Student: What surface of the target does this nanobody cover?

Tutor: It covers a helical face of Cmr5, a protein associated with type III-B CRISPR systems, here from Pseudomonadota. The face mixes hydrophobic, polar and basic side chains. Every structure and binding outcome we discuss is a computer prediction rather than a measurement.

Student: The target sequence is: MATLEQQRAQDAWNKCAHYTKEHVNLAKGLPALIMNSGLMQVLAFCHEKGGANEKVAEDLRTWLSQRFNSVLKDPGFESMMESLMKTQSADYQAITAEAFAWLRWMRQMAAARVN

The starting nanobody, numbered sequentially rather than by an antibody scheme, is: QVQLQESGGGLVQAGGSLRLSCTASGRDFSTILMGWFRQAPGKEREFVATVFFSDGSTDYADSVKGRFTISRDNAKNTVYLQMNSLKPEDTAVYYCAAVVEDLSNPGEKGLYWGQGTQVTVSS

Structure prediction before any mutation:
Amino acid sequence: MATLEQQRAQDAWNKCAHYTKEHVNLAKGLPALIMNSGLMQVLAFCHEKGGANEKVAEDLRTWLSQRFNSVLKDPGFESMMESLMKTQSADYQAITAEAFAWLRWMRQMAAARVN
Amino acid sequence: QVQLQESGGGLVQAGGSLRLSCTASGRDFSTILMGWFRQAPGKEREFVATVFFSDGSTDYADSVKGRFTISRDNAKNTVYLQMNSLKPEDTAVYYCAAVVEDLSNPGEKGLYWGQGTQVTVSS
């Protein structure tokens, strides 16, 4: 049975298969943006920008929906934003911490996979 | 609860150097990543640099690449920002931030901020 760290690493590896250097650079910067502006605002920013930003944000939303399916049932942008607005403080903090944990693996896996 | 203590700000001439420090202290936590952000008067707070504590990997804003270096000391839960070749545009209040796991209350607080330290670069 895979550990949570192994699951995060596997998910990042699979999802970055078709990333370009632009995707890698954007994923690398997401932790700082989330620290500065919060998870919801960063997801909204990425959605507005589209392109590589939205692809990376969609991959993060998909992982968060899988990890927190009881409160985040649908990874689509509008559904995710609505769910996060209603999420209790403890769940919101856990979801945000999970985002950082996944992004650490995405940074490493994407750098390894996208020469 | 986690507290951040910053130091090292001040006034320096353009071309000079400063070294900022920030120590995270508290009970029953581990540090995931720390970073520096800055805010100039009338502007929004902007990213400067981050470092993940587990593997030491770093990220920098384009405006500071090659001039600033972030580093960490895991044993002290401390992050440093070495700022070289300072420009008047670097003038700002510099804030330390830390993402931690609160080992006593895992769902409570992930992100902490320092009070800020003023860096002023004169021409």
């Amino acid at each position: 049975m895979a550990t949570l760290e192994q699951q995060r690493a596997q998910d990042a590896w699979n999802k970055c298969a078709h990333y370009t250097k632009e995707h890698v650079n954007l994923a690398k910067g997401l932790p700082a943006l989330i620290m500065n502006s919060g998870l919801m605002q960063v997801l909204a920013f990425c959605h507005e920008k589209g392109g590589a930003n939205e692809k990376v944000a969609e991959d993060l939303r998909t992982w968060l929906s899988q990890r927190f399916n009881s409160v985040l049932k649908d990874p689509g942008f509008e559904s995710m934003m609505e769910s996060l607005m209603k999420t209790q403080s403890a769940d919101y903090q856990a979801i945000t911490a999970e985002a950082f944990a996944w992004l650490r693996w995405m940074r490493q896996m994407a750098a390894a996979r996208v020469n | 609860q986690v507290q951040l203590q910053e130091s090292g700000g001040g006034l320096v001439q353009a071309g000079g150097s400063l070294r900022l420090s920030c120590t995270a202290s508290g009970r029953d936590f581990s540090t995931i990543l720390m970073g520096w952000f800055r805010q100039a008067p009338g502007k929004e707070r902007e990213f400067v640099a981050t470092v993940f504590f587990s593997d030491g990997s770093t990220d920098y804003a384009d405006s500071v690449k090659g001039r600033f270096t972030i580093s960490r000391d895991n044993a002290k839960n401390t992050v440093y920002l070495q700022m070289n070749s300072l420009k008047p545009e670097d003038t700002a209040v510099y804030y330390c931030a830390a993402v931690v796991e609160d080992l006593s209350n895992p769902g409570e607080k992930g992100l902490y901020w320092g009070q800020g330290t003023q860096v002023t670069v004169s021409s």

How do they meet?

Tutor: The binder's Leu33 in CDR1, Phe37 in the framework, and Val99 and Leu111 in CDR3 surround target Met35. Framework Arg45 hydrogen-bonds to target Asn36, while CDR2 faces target Lys28, Arg104 and Arg107. This design is our baseline, meaning the best so far, from which each mutant is made.

Student: What does p.Asp59Gly do in CDR2?

Tutor: Predicted affinity falls sharply. Binder Asp59 rests against target Lys28, and the mutant has no reliable binding pose. Glycine removes a negative side chain beside a positive one and may also loosen the backbone.

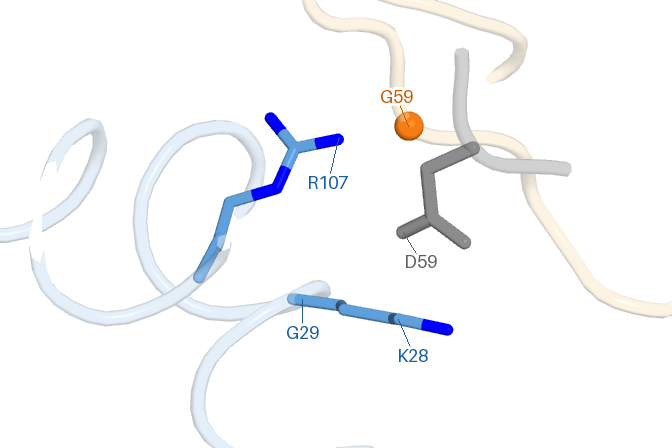
The p.Asp59Gly site, with the old side chain in gray, the new residue in orange, and target Lys28, Gly29 and Arg107 in blue. Each close-up shows one of several predicted models, with close polar atoms joined by dashes; the text follows the consensus of the predictions, so the two can differ.

Student: And p.Asp55Gln, in the same loop?

Tutor: It brings a large fall in predicted affinity. Binder Asp55 hydrogen-bonds to target Gln108, whereas the mutant cannot be placed with confidence. Glutamine can also form hydrogen bonds, so aspartate's charge or shorter reach probably matters.

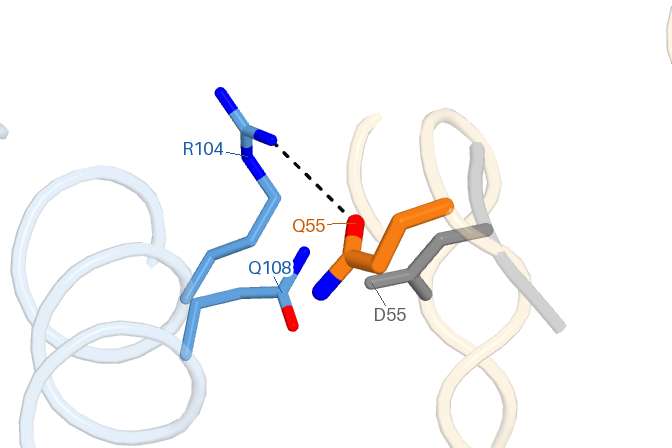
The p.Asp55Gln mutation beside target Arg104 and Gln108.

Student: What about p.Ser54Tyr + p.Ser57Arg + p.Leu111Val?

Tutor: Predicted affinity falls steeply, and the pose becomes uncertain. In the baseline, binder Ser54 grazes target Arg104, Ser57 hydrogen-bonds to target Arg107, and Leu111 touches target Met35. A new arginine could be repelled here, but the mutations' effects cannot be separated.

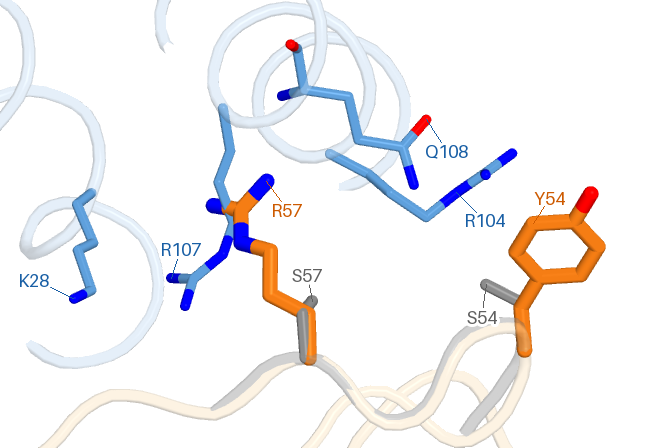
The p.Ser54Tyr + p.Ser57Arg mutations laid onto the earlier pose, near target Lys28, Arg104 and Arg107.

Student: How does p.Thr50Gly + p.Asp55Tyr + p.Thr58Ser fare?

Tutor: Its predicted affinity falls far below the baseline's, with no dependable pose. Besides replacing Asp55, it changes binder Thr50, which sits against target Ala32, and Thr58, whose backbone hydrogen-bonds to target Arg107. Any of these CDR2 changes could contribute.

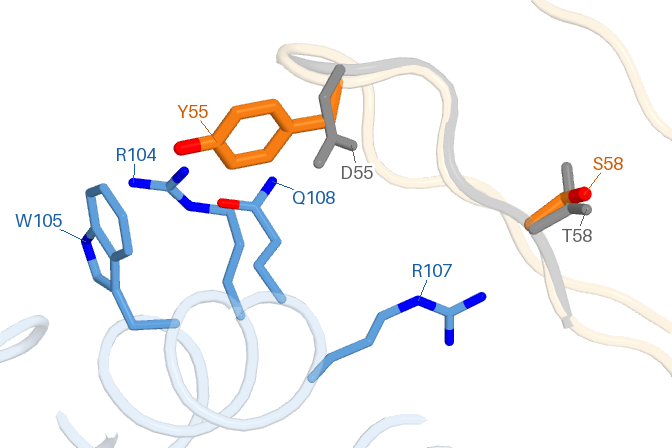
The p.Asp55Tyr + p.Thr58Ser mutations on the earlier pose, with target Arg104, Arg107 and Gln108.

Student: In CDR3, what happens with p.Gly110Pro?

Tutor: Predicted affinity falls heavily, and no convincing complex emerges. Binder Gly110 has no steady target contact, so contacts don't explain this. Proline may forbid a loop shape that flexible glycine allows.

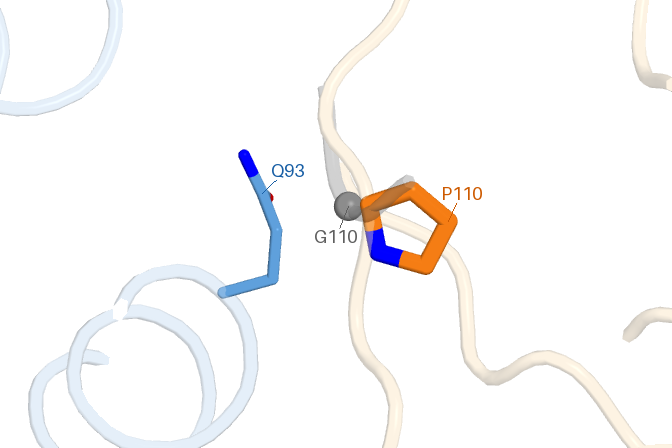
The p.Gly110Pro mutation overlaid on the earlier pose, near target Gln93.

Student: And p.Val99Ile?

Tutor: The fall in predicted affinity is large. Binder Val99 nestles against target Met35 and Phe100, while the mutant's placement is unresolved. Isoleucine is also hydrophobic but is one carbon larger, which suggests a tight space.

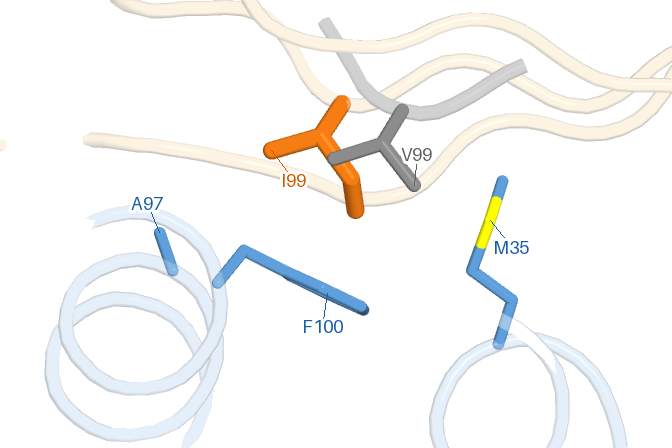
The p.Val99Ile mutation among target Met35, Ala97 and Phe100.

Student: What comes of p.Ser54Lys + p.Ser57Arg + p.Asp59Arg?

Tutor: Predicted affinity falls sharply, leaving no trustworthy pose. The original residues meet target Arg104, Arg107 and Lys28 respectively, so each replacement sets a positive charge near another. Repulsion is plausible, though no single mutation can be blamed. The starting design remains the baseline.

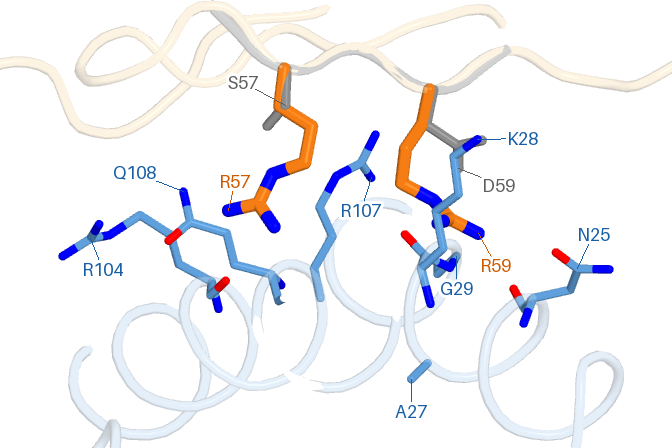
The p.Ser57Arg + p.Asp59Arg mutations on the earlier pose, with target Lys28, Arg104 and Arg107.

Student: What about p.Ile32Asp + p.Ser57Tyr?

Tutor: Predicted affinity rises, and this mutant becomes the baseline. In CDR1, Ile32 has no lasting target contact, but Asp32 forms a salt bridge with target Arg104. Binder Tyr57 gives up serine's hydrogen bond and lies against target Lys28 as well as Arg107, whose long side chains suit an aromatic ring. Either mutation, or both, may account for the gain.

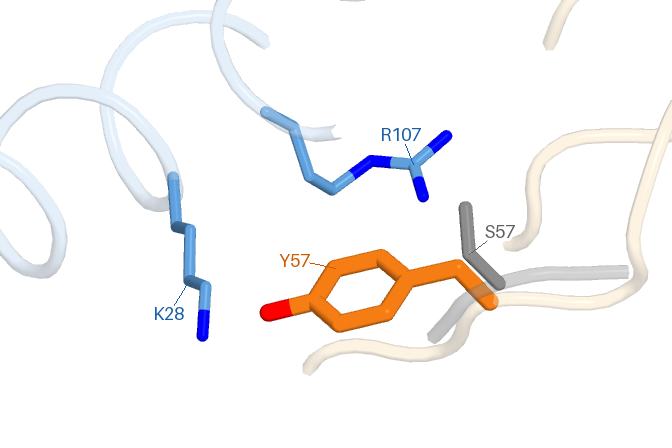
The p.Ser57Tyr mutation with target Lys28 and Arg107.

Student: How does p.Lys109Glu fare in CDR3?

Tutor: It gives a rise in predicted affinity and is carried forward. Binder Lys109 touches target Ala97 but sits near the like charge of target Arg8. Glu109 rests against target Ala94 instead. It shows no salt bridge, so relief of repulsion is the likelier explanation.

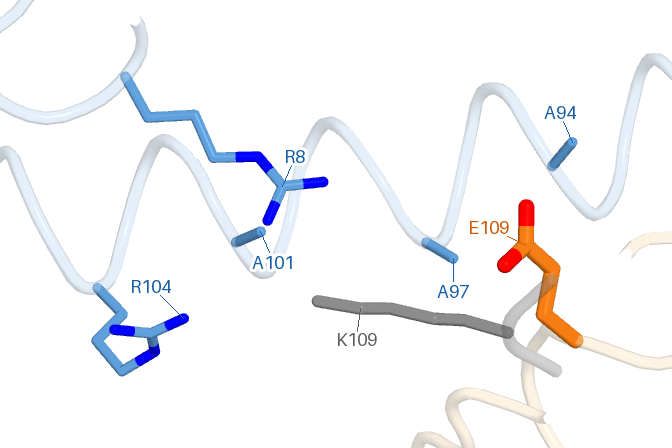
The p.Lys109Glu mutation near target Arg8, Ala94 and Ala97.

Student: And p.Thr31Ile + p.Leu33Val + p.Phe53Trp?

Tutor: Predicted affinity falls. Binder positions 31 and 53 have no steady target contact before or after, while Val33 only brushes target Met35, where leucine meets both Met35 and Phe100. The pose shifts: binder Glu109 gains a salt bridge to target Arg104, but Phe52 leaves that arginine and Tyr57 leaves target Arg107. Which mutation moves the binder is unclear.

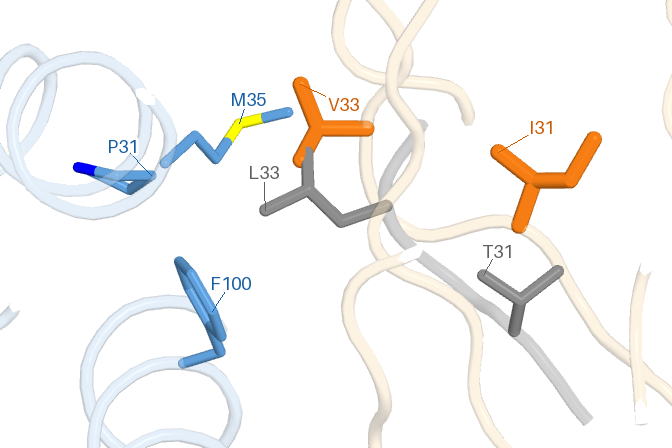
The p.Thr31Ile + p.Leu33Val mutations with target Pro31, Met35 and Phe100.

Student: What does p.Tyr57Arg do?

Tutor: Predicted affinity falls a long way. Binder Arg57 still touches target Lys28 and hydrogen-bonds to its backbone, but loses target Arg107, perhaps through repulsion. The binder shifts, taking Leu33 off target Phe100 and Phe52 off target Arg104. A new hydrogen bond need not repay lost packing.

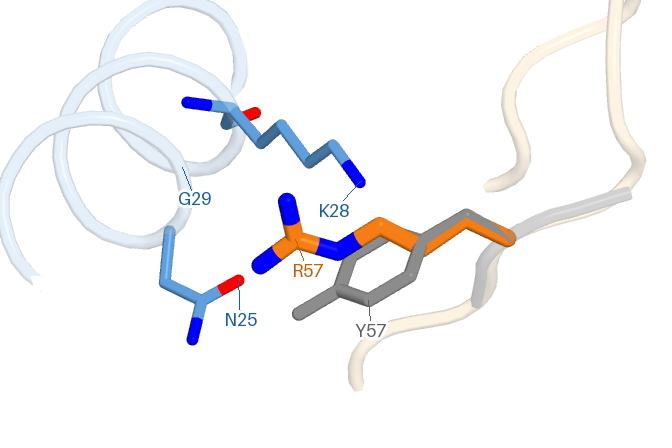
The p.Tyr57Arg mutation near target Asn25, Lys28 and Gly29, with the old binder laid onto the new pose.

Student: And the reversion, p.Tyr57Ser?

Tutor: There is a steep fall in predicted affinity. Binder Ser57 holds neither target Lys28 nor Arg107, and the pose shifts, again costing those Leu33 and Phe52 contacts. Binder Glu101 also ends up near the like charge of target Glu5. This isolates tyrosine's value in the current baseline, where its ring appears to steady the binder's orientation.

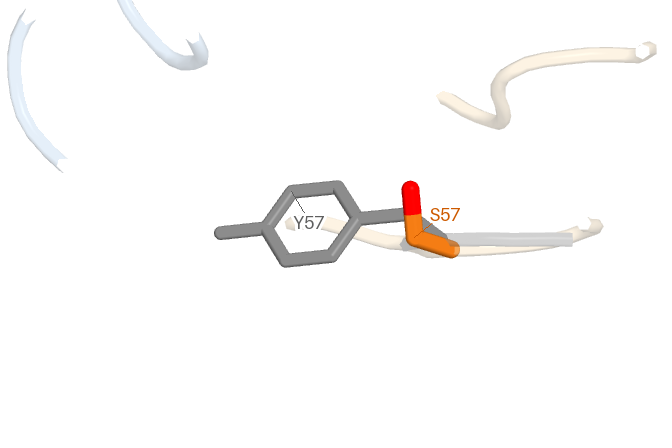
The p.Tyr57Ser mutation, with the old binder superimposed on the new pose.

Student: What happens with p.Leu111Pro?

Tutor: Predicted affinity falls. In this baseline, binder Leu111 presses against target Met35, and its backbone hydrogen-bonds to target Gln93. Proline hardly reaches the methionine and loses the bond, possibly because it constrains the backbone and lacks an amide hydrogen.

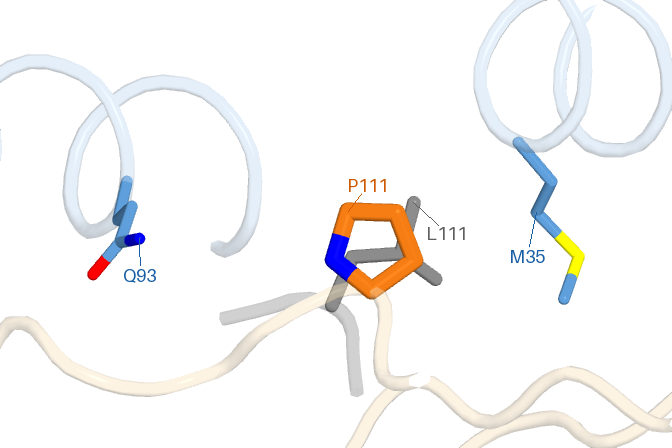
The p.Leu111Pro mutation beside target Met35 and Gln93.

Student: What about p.Asp55Ser?

Tutor: Predicted affinity falls greatly, and the complex has no reliable arrangement. By now, binder Asp55 forms a salt bridge with target Arg107, which serine cannot replace. Together with the glutamine mutant, this suggests that the negative charge matters.

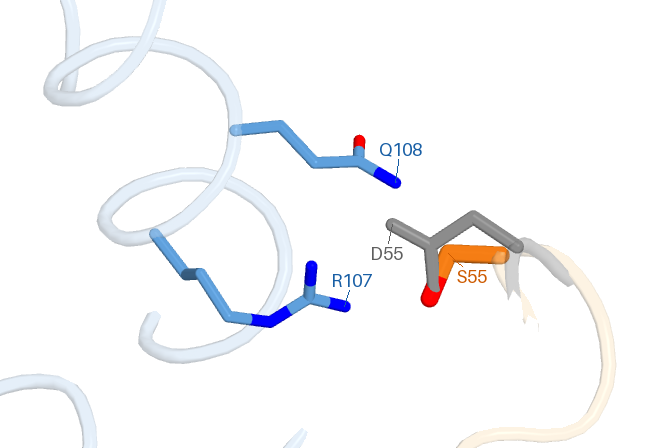
The p.Asp55Ser mutation on the earlier pose, with target Arg107 and Gln108.

Student: And p.Gly110Ser?

Tutor: A large fall in predicted affinity follows. Binder Gly110 now skims target Gln93 and Ala97, whereas serine keeps no stable contact. Binder Glu109 gains a salt bridge to target Arg104, but Phe52 loses that residue and Leu33 loses target Phe100. As with proline, the loop may need glycine's flexibility or small size.

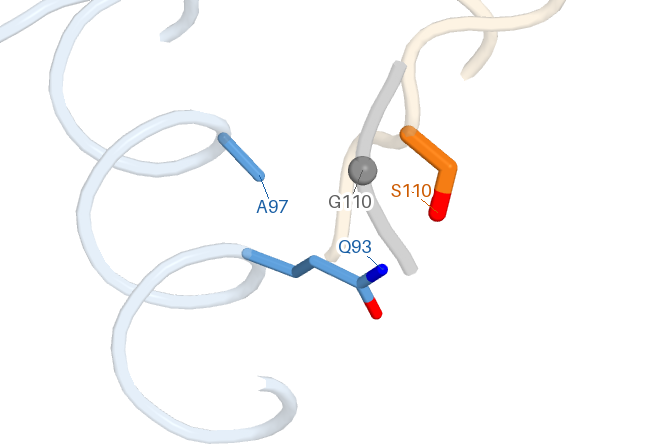
The p.Gly110Ser mutation near target Gln93 and Ala97.

Student: How does p.Tyr57Ser + p.Glu109Gly fare?

Tutor: Predicted affinity falls, so the baseline stands. Binder Ser57 loses tyrosine's contacts, and Gly109 merely grazes target Ala97, where glutamate rests on target Ala94. The fall is milder than with p.Tyr57Ser alone, which the contacts don't readily explain, but it suggests that glutamate itself is not essential at 109.

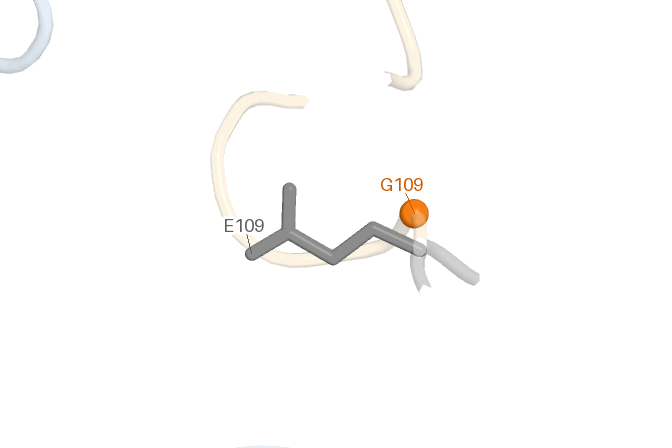
The p.Glu109Gly mutation, with the old binder laid onto the new pose.

Student: What comes of p.Thr31Ile + p.Leu33Val + p.Asp102Ser?

Tutor: Predicted affinity rises, making this the baseline. Binder Val33 keeps leucine's contacts with target Met35 and Phe100, while positions 31 and 102 make no steady target contact before or after. Elsewhere, binder Asp32 gains a hydrogen bond to the backbone of target Ala101, and binder Glu101 gains a salt bridge to target Arg104, so the benefit may be indirect. The same CDR1 pair accompanies a fall when combined with p.Phe53Trp. The third mutation therefore matters, though none is tested alone.

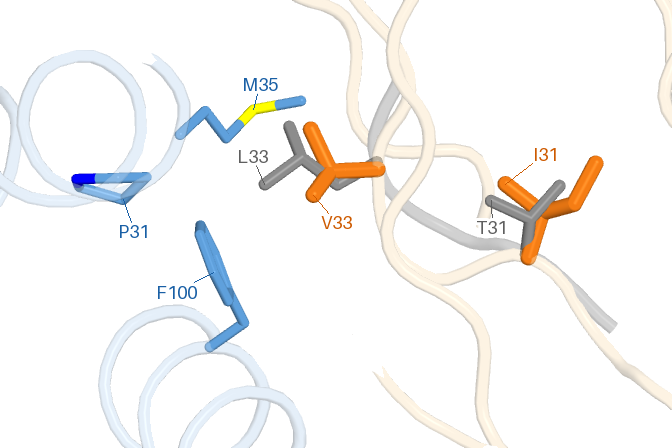
The p.Thr31Ile + p.Leu33Val mutations beside target Pro31, Met35 and Phe100.

Student: Which design is best overall?

Tutor: That last mutant is, with a confidently modelled interface and predicted affinity far above the start. It carries p.Thr31Ile + p.Ile32Asp + p.Leu33Val + p.Ser57Tyr + p.Asp102Ser + p.Lys109Glu.

Its sequence is: QVQLQESGGGLVQAGGSLRLSCTASGRDFSIDVMGWFRQAPGKEREFVATVFFSDGYTDYADSVKGRFTISRDNAKNTVYLQMNSLKPEDTAVYYCAAVVESLSNPGEEGLYWGQGTQVTVSS

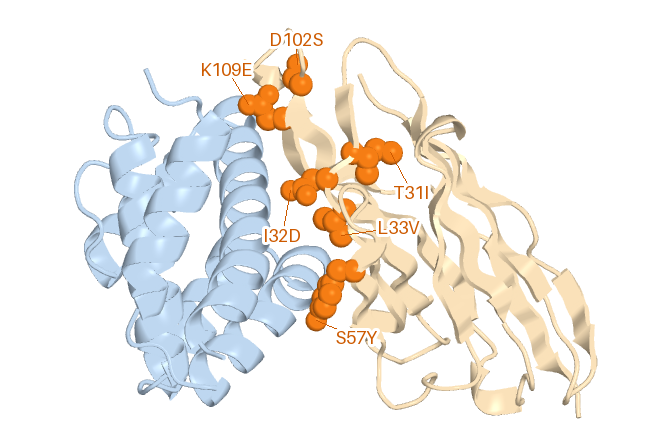
The whole final complex, with the target in pale blue, the binder in pale orange, and side chains that differ from the start as orange spheres.

Student: So what does this target want from a binder?

Tutor: The predictions favor closely fitted hydrophobic side chains around target Met35, supplied by binder Val33, Phe37, Val99 and Leu111, with both valines also meeting target Phe100. Binder Phe47 and Phe52 cover target Ala32 and Pro31, and Arg45 hydrogen-bonds to target Asn36, although no mutant tests these residues or Phe37.

Around that patch, they favor acidic and aromatic partners for the target's basic residues: binder Asp32 for Arg104, Glu101 for Arg8 and Arg104, and Asp55 and Tyr57 for Arg107. They also favor keeping binder Asp59 and Gly110. They argue against positive charge at binder positions 57 and 109, extra bulk at 99, and proline at 110 or 111.